User: The target is diadenosine hexaphosphate hydrolase from Pseudovibrio.

Target sequence: MTLGVRVAAFDSENRVLLVRHQYLTGWYLPGGGVDAGETLAEAARRELYEETGYGCNLDLVLLSMYFNRMGTGRDHVGLFKAVLTGQDADWRRPVMEIAELQLFAMDALPEGLSPATQRRLHEIADNRAPQPYW

Starting antibody Fv: VH: EVQLVQSGAEVKKPGSSVKVSCKASGGSSRKIFISWVRQAPGQGLEWMGVIVPRHGITNYAQKFQGRVTITADESTSTAYMELSSLRSEDTAVYYCARGPFKSGELDYWGQGTLVTVSS VL: NFMLTQPHSVSESPGKTVTISCTRSSGSISSNYVQWYQQRPGSAPTTVIYENGKRPSGVPDRFSGSIDSSSNSASLTISGLKTEDEADYYCQSPVGSSFAIVFGGGTKLTVL

Predicted starting complex, target first:
């Protein structure tokens, strides 16, 4: 059983921060696994910083938990909504992990958005009830 | 605490193969790669290849392409490196090492396995 | 892929400062993190600098790392040299998408 987090993080212009990984195709919300000894919110903030160099508000909001049908069949993902506070000038992109990161306007999302990312952003944009599946 | 424990030293004849094991304990397996690095007597560190078990990725240095196979068994947390068609110049200490994707650092190293190739 | 070039050997007296260079052959030294390893005879390497200039716990602050974009190089600086600093030192960087890594040729530090 695994527990992961993903972050829908927005700037002051309501643009969402997305990443491309070196080992996956498509655009994804930043995120990763929850480490021992941290809360889900702590993991969300840590993964956001590690993958993008951005900080966010401390009171970020857990939107829902989703069952991820991919993988072992026991994987759960917590989705957070966060407000970006700025990017650390001393951060360097982890070149083995992150190929690219970019802010996108919600009305100009990129082609190649992963299906799960597309579903989650659609739910947020239309203020729809979360589905149970990632 | 992460530890990497390798199999013991081996003496091999030219033309044979060797398979070195590397058992990991402790730590997270997320966003971790495992590399094999060798060091001939009096020489520098030489990267041989990498495995990323969680994503099914392997990659080998061109020098070893066709002679090296790196595998992993996640159920036992063990990686393996097999080198075939051994020659005397393959005499070296073989290290497994792991590292995080973020930095690409090899933050934990095995103790090394001496492979001696002689007739 | 790129190469990392180090001087073959350096020497300096106890209490002094030494700098070991690591020059990248193609692409920018700033594109990829640089790590530094210390290796004593008969032992596996251990990290003394990662992510260009960070020290792992237990590594004294007299070890420092830096990047110089103009010479396309990284440097390991050891101040207040001690006899126990006598070792081989390797720089290393990841390549990126391939998960390959590149080592420098190594530098033997002698403390006279």
């Amino acid at each position: 059983m695994t527990l992961g987090v993903r972050v829908a993080a927005f700037d002051s212009e309501n643009r969402v921060l997305l990443v491309r990984h070196q080992y996956l195709t498509g655009w994804y919300l930043p995120g990763g696994g929850v480490d021992a000894g941290e809360t889900l919110a702590e993991a969300a903030r840590r993964e956001l910083y590690e993958e993008t160099g951005y900080g966010c508000n401390l009171d970020l909001v857990l939107l829902s938990m989703y069952f991820n049908r991919m993988g072992t069949g026991r994987d759960h993902v917590g989705l957070f909504k966060a407000v970006l506070t700025g990017q650390d000038a001393d951060w360097r992109r982890p070149v083995m992990e992150i190929a690219e990161l970019q802010l996108f306007a919600m009305d100009a999302l990129p082609e190649g958005l992963s299906p799960a990312t597309q579903r989650r952003l659609h739910e947020i944009a239309d203020n729809r009830a979360p589905q149970p599946y990632w | 605490e992460v530890q990497l424990v390798q199999s013991g030293a081996e003496v091999k004849k030219p033309g044979s193969s060797v398979k070195v094991s590397c058992k990991a304990s402790g730590g997270s397996s997320r966003k971790i790669f495992i590399s094999w690095v060798r060091q001939a007597p009096g020489q520098g560190l030489e990267w041989m290849g990498v495995i990323v078990p969680r994503h099914g990725i392997t990659n080998y240095a061109q020098k070893f392409q066709g002679r090296v196979t790196i595998t992993a068994d996640e159920s036992t947390s063990t990686a393996y490196m097999e080198l075939s068609s051994l020659r005397s110049e393959d005499t070296a200490v073989y290290y497994c090492a792991r590292g995080p994707f973020k930095s690409g650092e090899l933050d934990y190293w095995g103790q090394g396995t001496l492979v001696t190739v002689s007739s | 892929n790129f190469m990392l070039t180090q001087p073959h050997s350096v020497s300096e007296s106890p209490g002094k400062t030494v700098t070991i260079s690591c020059t990248r052959s193609s692409g920018s030294i700033s594109s990829n993190y640089v790590q530094w390893y210390q290796q004593r005879p008969g032992s596996a390497p251990t990290t003394v600098i990662y992510e260009n200039g960070k020290r792992p716990s237990g590594v004294p602050d007299r070890f420092s790392g830096s990047i110089d974009s103009s010479s396309n190089s990284a440097s390991l600086t050891i101040s207040g040299l001690k006899t126990e600093d006598e070792a081989d030192y390797y720089c290393q960087s990841p390549v990126g998408s391939s998960f390959a890594i590149v080592f420098g040729g190594g530098t033997k530090l002698t403390v006279l």

All structures and binding outcomes here are computed predictions, and none has been measured.

Any binding penalty from L:G96→N, numbering each chain sequentially and leaving target residues unprefixed?

Expert: Yes, a penalty is predicted. In CDR-L3, L:G96 only grazes V95 and M96. With asparagine there is no reliable pose to explain the loss. The starting design remains the template.

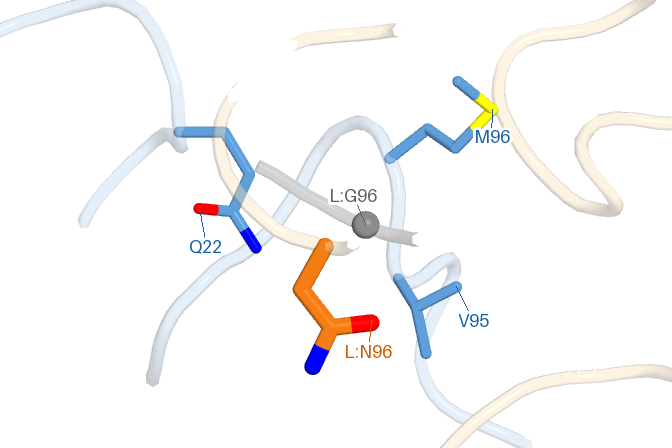
L:G96→N beside Q22, V95 and M96, with the old side chain gray, the new one orange and target residues blue. The close-ups each come from a single predicted structure, whose polar contacts are dashed; a bond that most other predictions lack is treated as absent in the text.

User: Is the L:S31→L variant an improvement or a regression over the template?

Expert: A regression in predicted binding. L:S31, in CDR-L1, lightly brushes V95. The leucine variant cannot be placed with confidence, so the cause is unclear.

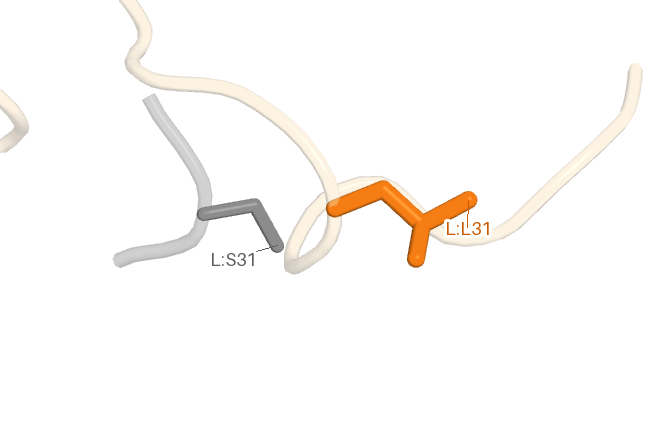
L:S31→L, with no target residue close enough to draw.

User: What's the verdict on H:F101→L?

Expert: Favourable: predicted binding improves, and this becomes the template. In CDR-H3, phenylalanine rests against Y23 and E97. Leucine keeps Y23 and trades E97 for M96, while L:F99 gains contact with Q22. A smaller aliphatic side chain may fit better beside the nonpolar methionine.

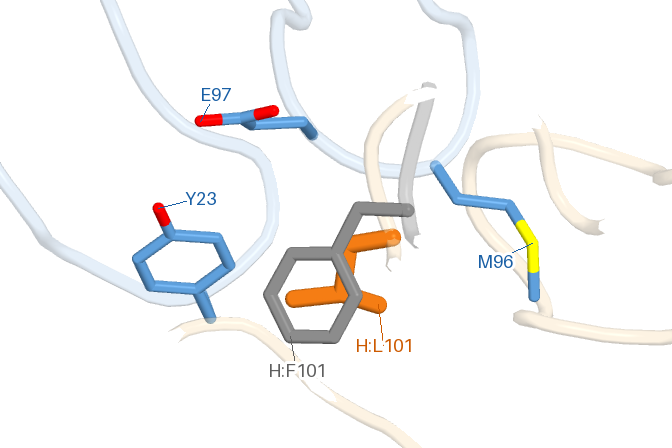
H:F101→L with target Y23, M96 and E97.

User: Up, down, or flat: how does H:F33→W affect binding?

Expert: Down, and sharply, in the prediction. H:F33, in CDR-H1, lies against M96, whereas tryptophan yields no dependable pose. The larger ring may not fit there.

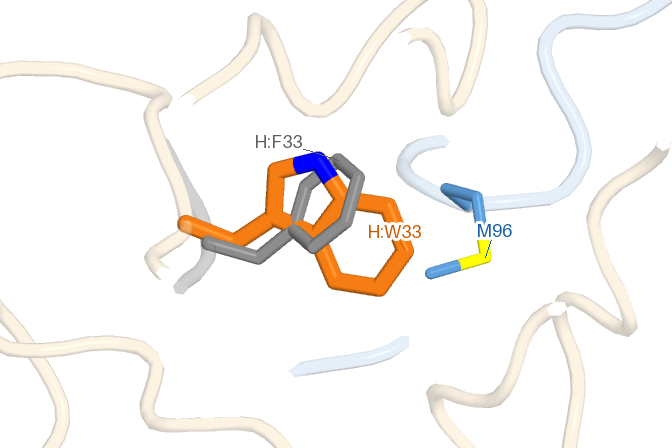
H:F33→W beside target M96.

User: How would L:S97→L change the interaction with the target?

Expert: It would be expected to weaken it. Serine and leucine both just skim Q22 and V95 from CDR-L3. The added hydrophobic bulk finds no new packing, though the contacts don't explain why it does worse.

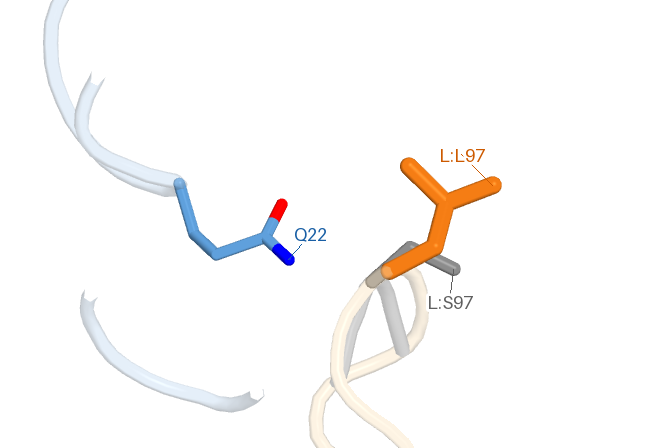
L:S97→L near target Q22.

User: Any binding penalty from L:G53→N?

Expert: None; it's a predicted bonus, and the template takes it on. Glycine at this CDR-L2 position has no lasting target contact, while asparagine hydrogen-bonds to R92, a natural partner for its polar amide. Elsewhere, H:K31 gains a salt bridge with E50, and backbone hydrogen bonds join H:L101 to E97 and H:K102 to V95. These gains seem to outweigh the lost packing of H:L101 with Y23, H:K102 with E50 and L:N32 with V95.

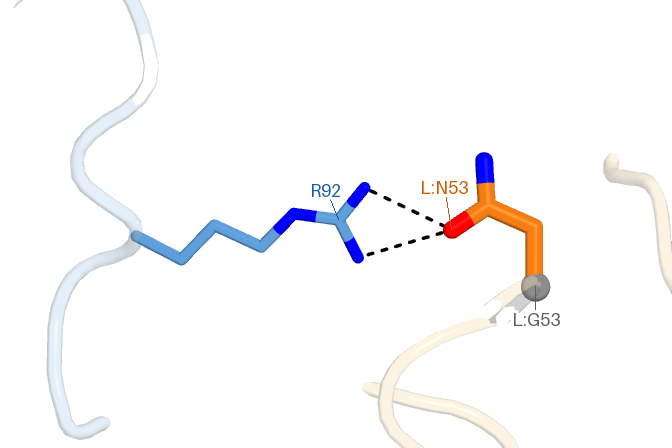
L:G53→N beside target R92, with the old binder laid onto the new pose.

User: On this template, is L:G96→N an improvement or a regression?

Expert: A predicted regression. Glycine grazes Q22, V95 and M96, and asparagine settles against V95. However, the salt bridge from H:R30 to E47 disappears, as do the backbone bonds from H:L101 to E97 and H:K102 to M96. The local gain may come at the heavy chain's expense.

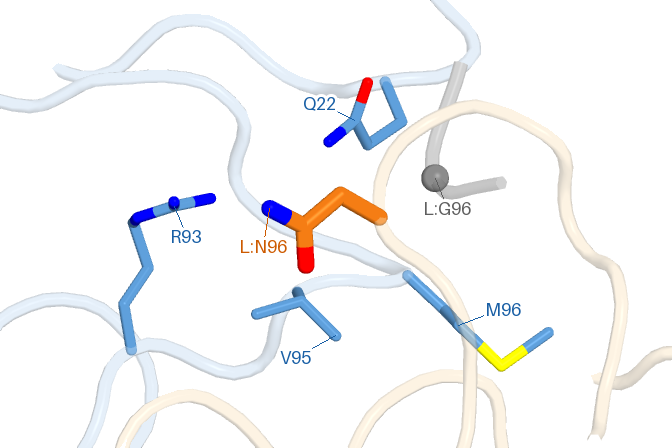
L:G96→N with target Q22, R93, V95 and M96.

User: What's the verdict on H:K102→W?

Expert: Unfavourable, with far weaker predicted binding. This CDR-H3 lysine leans on target P94 and pairs its backbone with those of V95 and M96. Tryptophan gives no trustworthy pose, perhaps because a bulky, rigid ring obstructs so close an approach.

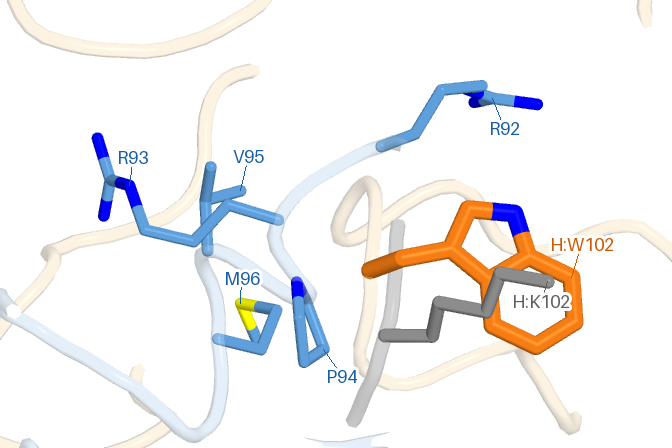
H:K102→W with target R92, R93, P94, V95 and M96.

User: Up, down, or flat: how does H:K102→S/L:F99→W affect binding?

Expert: Down, by a large computed margin. Serine keeps the contact with target P94 and the backbone bond to V95, but loses the one to M96. In CDR-L3, tryptophan retains phenylalanine's packing with Q22, Y23 and M96 and adds a hydrogen bond to the M96 backbone. Bonds from H:L101 to E97 and L:Y33 to R93 also go. Neither substitution can be blamed alone.

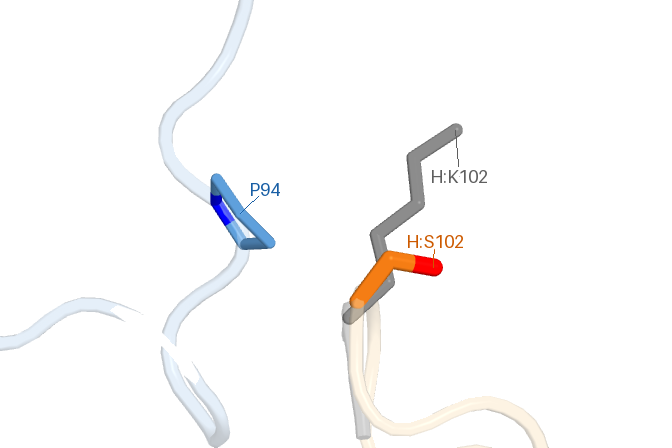
H:K102→S beside target P94.

User: How would L:S31→D change the interaction?

Expert: It likely wouldn't: predicted binding is about the same, so the template stays. Serine brushes R93 and V95, while aspartate brushes only R93 and forms no salt bridge. The backbone bonds from H:L101 to E97 and H:K102 to M96 vanish without evident cost, so their loss alone is a poor explanation for other setbacks.

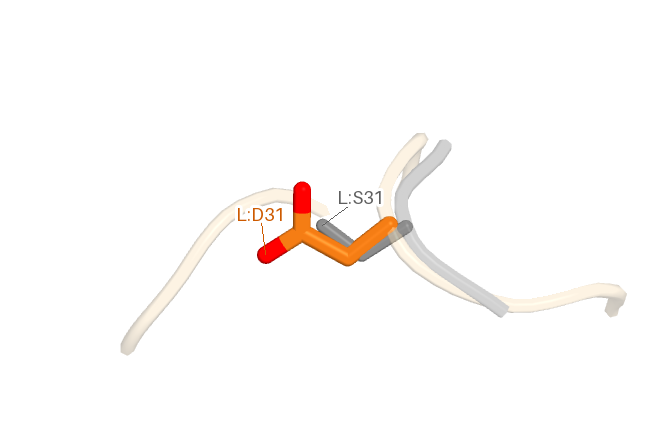
L:S31→D, with no target residue near enough to show.

User: Any binding penalty from L:I101→E?

Expert: Yes, a modelled penalty. Either side chain at this CDR-L3 position scarcely reaches M96. L:N32 and L:P94 gain packing with V95, but H:K31 loses its E50 salt bridge, H:L101 its E97 backbone bond and H:K102 its contact with target P94. A charge near the nonpolar M96 contact may unsettle the fit.

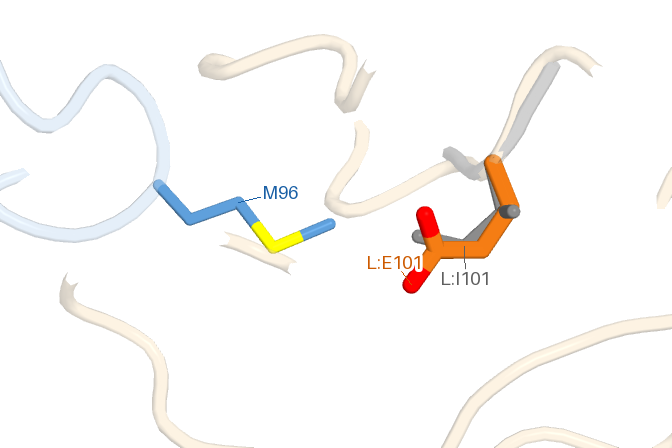
L:I101→E near target M96, with the old binder overlaid on the new pose.

User: Is L:P94→D an improvement or a regression over the template?

Expert: A large predicted regression. Both residues sit against M96 from CDR-L3, but hydrogen bonds from H:L101, H:K102 and L:Y33 to the backbones of E97, M96 and R93, respectively, are lost. Proline may hold the loop in shape, and a carboxylate is probably a poor neighbour for methionine.

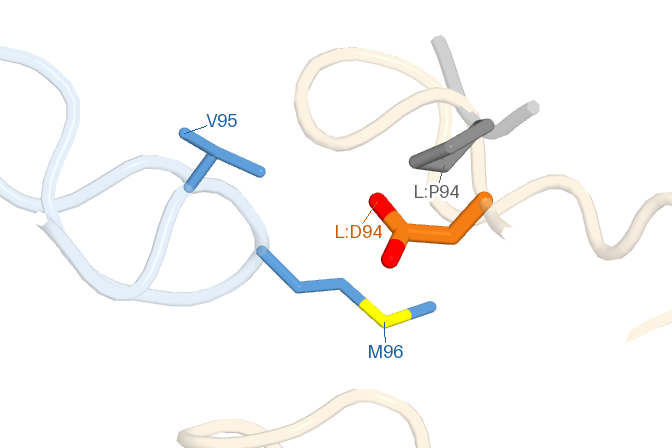
L:P94→D with target V95 and M96.

User: What's the verdict on L:K54→Y?

Expert: Favourable: computed binding improves, giving a new template. The CDR-L2 lysine lies against R92, putting two positive charges together. Tyrosine keeps the packing and adds a hydrogen bond to R92, which also gains a salt bridge with L:E51. Relief of repulsion plausibly helps, although H:L101 loses its backbone bond to E97.

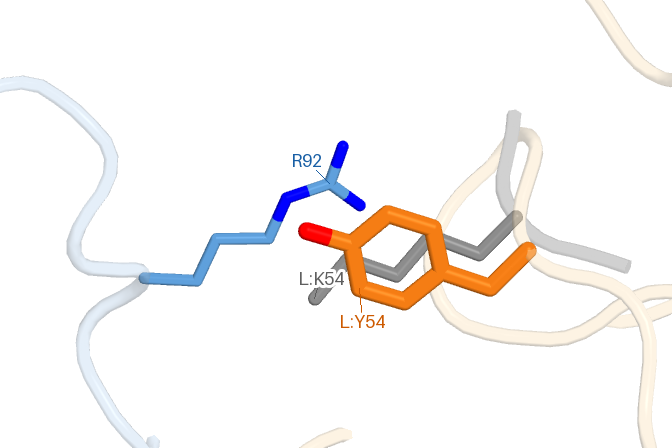
L:K54→Y beside target R92.

User: Up, down, or flat: how does L:N32→T/L:G96→N affect binding?

Expert: Up, as modelled, and both substitutions join the template. In CDR-L1, threonine only grazes V95, as L:N32 does, while L:N96 replaces glycine's glancing contacts with packing against V95. H:L101 gains a backbone bond to M96 as H:K102 loses its own. H:K102 now bonds to the R92 backbone, and L:F99 loses Q22.

L:G96→N alone does worse on earlier templates, so its effect may depend on L:T32 or L:Y54, or threonine may supply the gain. No variant separates these possibilities.

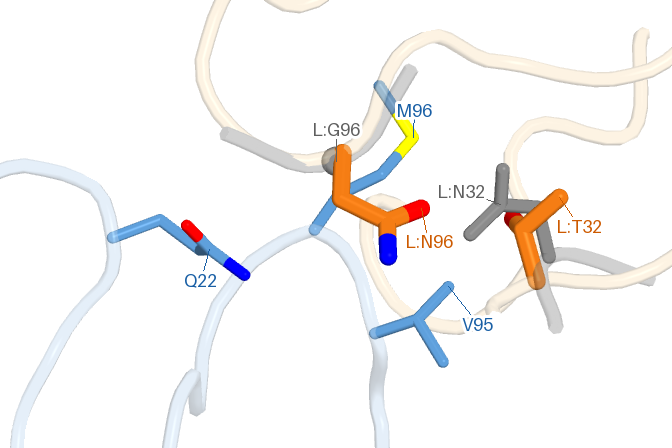
L:N32→T/L:G96→N with target Q22, V95 and M96.

User: How would L:E51→R change the interaction?

Expert: It is predicted to weaken it greatly. The CDR-L2 glutamate holds R92 through packing, a salt bridge and a backbone hydrogen bond. Arginine makes no stable target contact, probably because R92 repels it, and the pose shifts. H:R30 loses its salt bridges to E47 and E50, and H:K31 its bridge to E50. H:K102 packs and pairs with E50 instead, but comes near the positive R46.

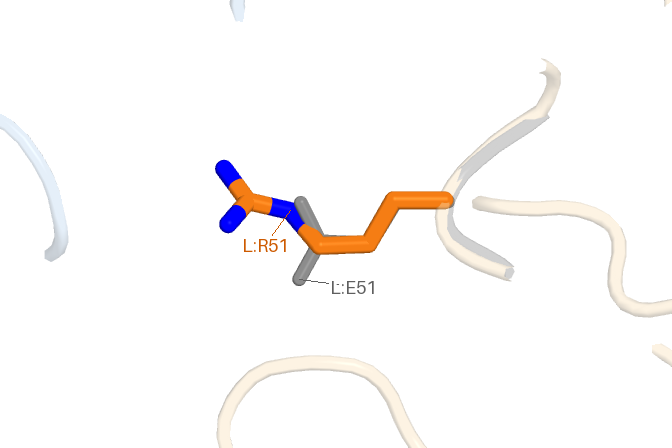
L:E51→R, with the old binder laid onto the new pose and no target residue close enough to draw.

User: Which design is best overall?

Expert: The one carrying H:F101→L/L:N32→T/L:G53→N/L:K54→Y/L:G96→N. Its predicted binding is far better than the start's, and its interface is confidently modelled.

Its sequence: VH: EVQLVQSGAEVKKPGSSVKVSCKASGGSSRKIFISWVRQAPGQGLEWMGVIVPRHGITNYAQKFQGRVTITADESTSTAYMELSSLRSEDTAVYYCARGPLKSGELDYWGQGTLVTVSS VL: NFMLTQPHSVSESPGKTVTISCTRSSGSISSTYVQWYQQRPGSAPTTVIYENNYRPSGVPDRFSGSIDSSSNSASLTISGLKTEDEADYYCQSPVNSSFAIVFGGGTKLTVL

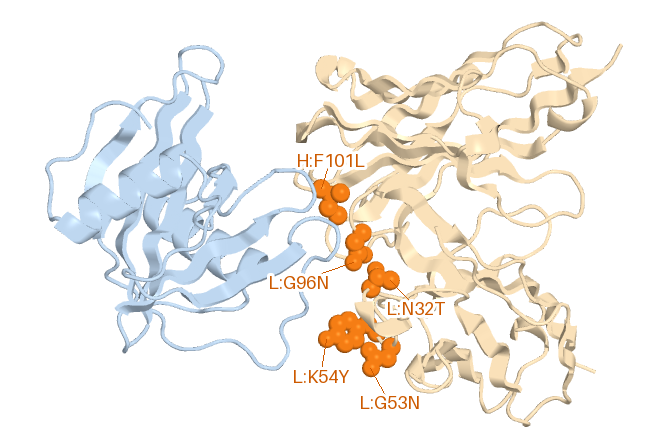
The whole final complex, with the target pale blue, the binder pale orange and side chains that differ from the start as orange spheres.

User: What does this target want from a binder?

Expert: The predictions favour a close grip on the target loop from R92 to E97. R92 suits acidic and neutral hydrogen-bonding partners: L:E51, L:N53 and L:Y54. M96 suits nonpolar neighbours: H:F33, H:L101, L:P94 and L:F99. H:L101, H:K102 and L:Y33 bond to the loop's backbone, while L:Y33 and L:N96 cover V95.

Beyond that loop, H:H55, H:I57 and L:F99 surround Y23, and the positive H:R30 and H:K31 pair with helical E47 and E50, though no variant tests these heavy-chain positions.

The predictions argue against positive charge at L:51 or L:54, acids at L:94 or L:101, tryptophan at H:33 or H:102, and leucine at the marginal L:31 and L:97. They support asparagine at L:96 only in the design that also carries L:T32 and L:Y54.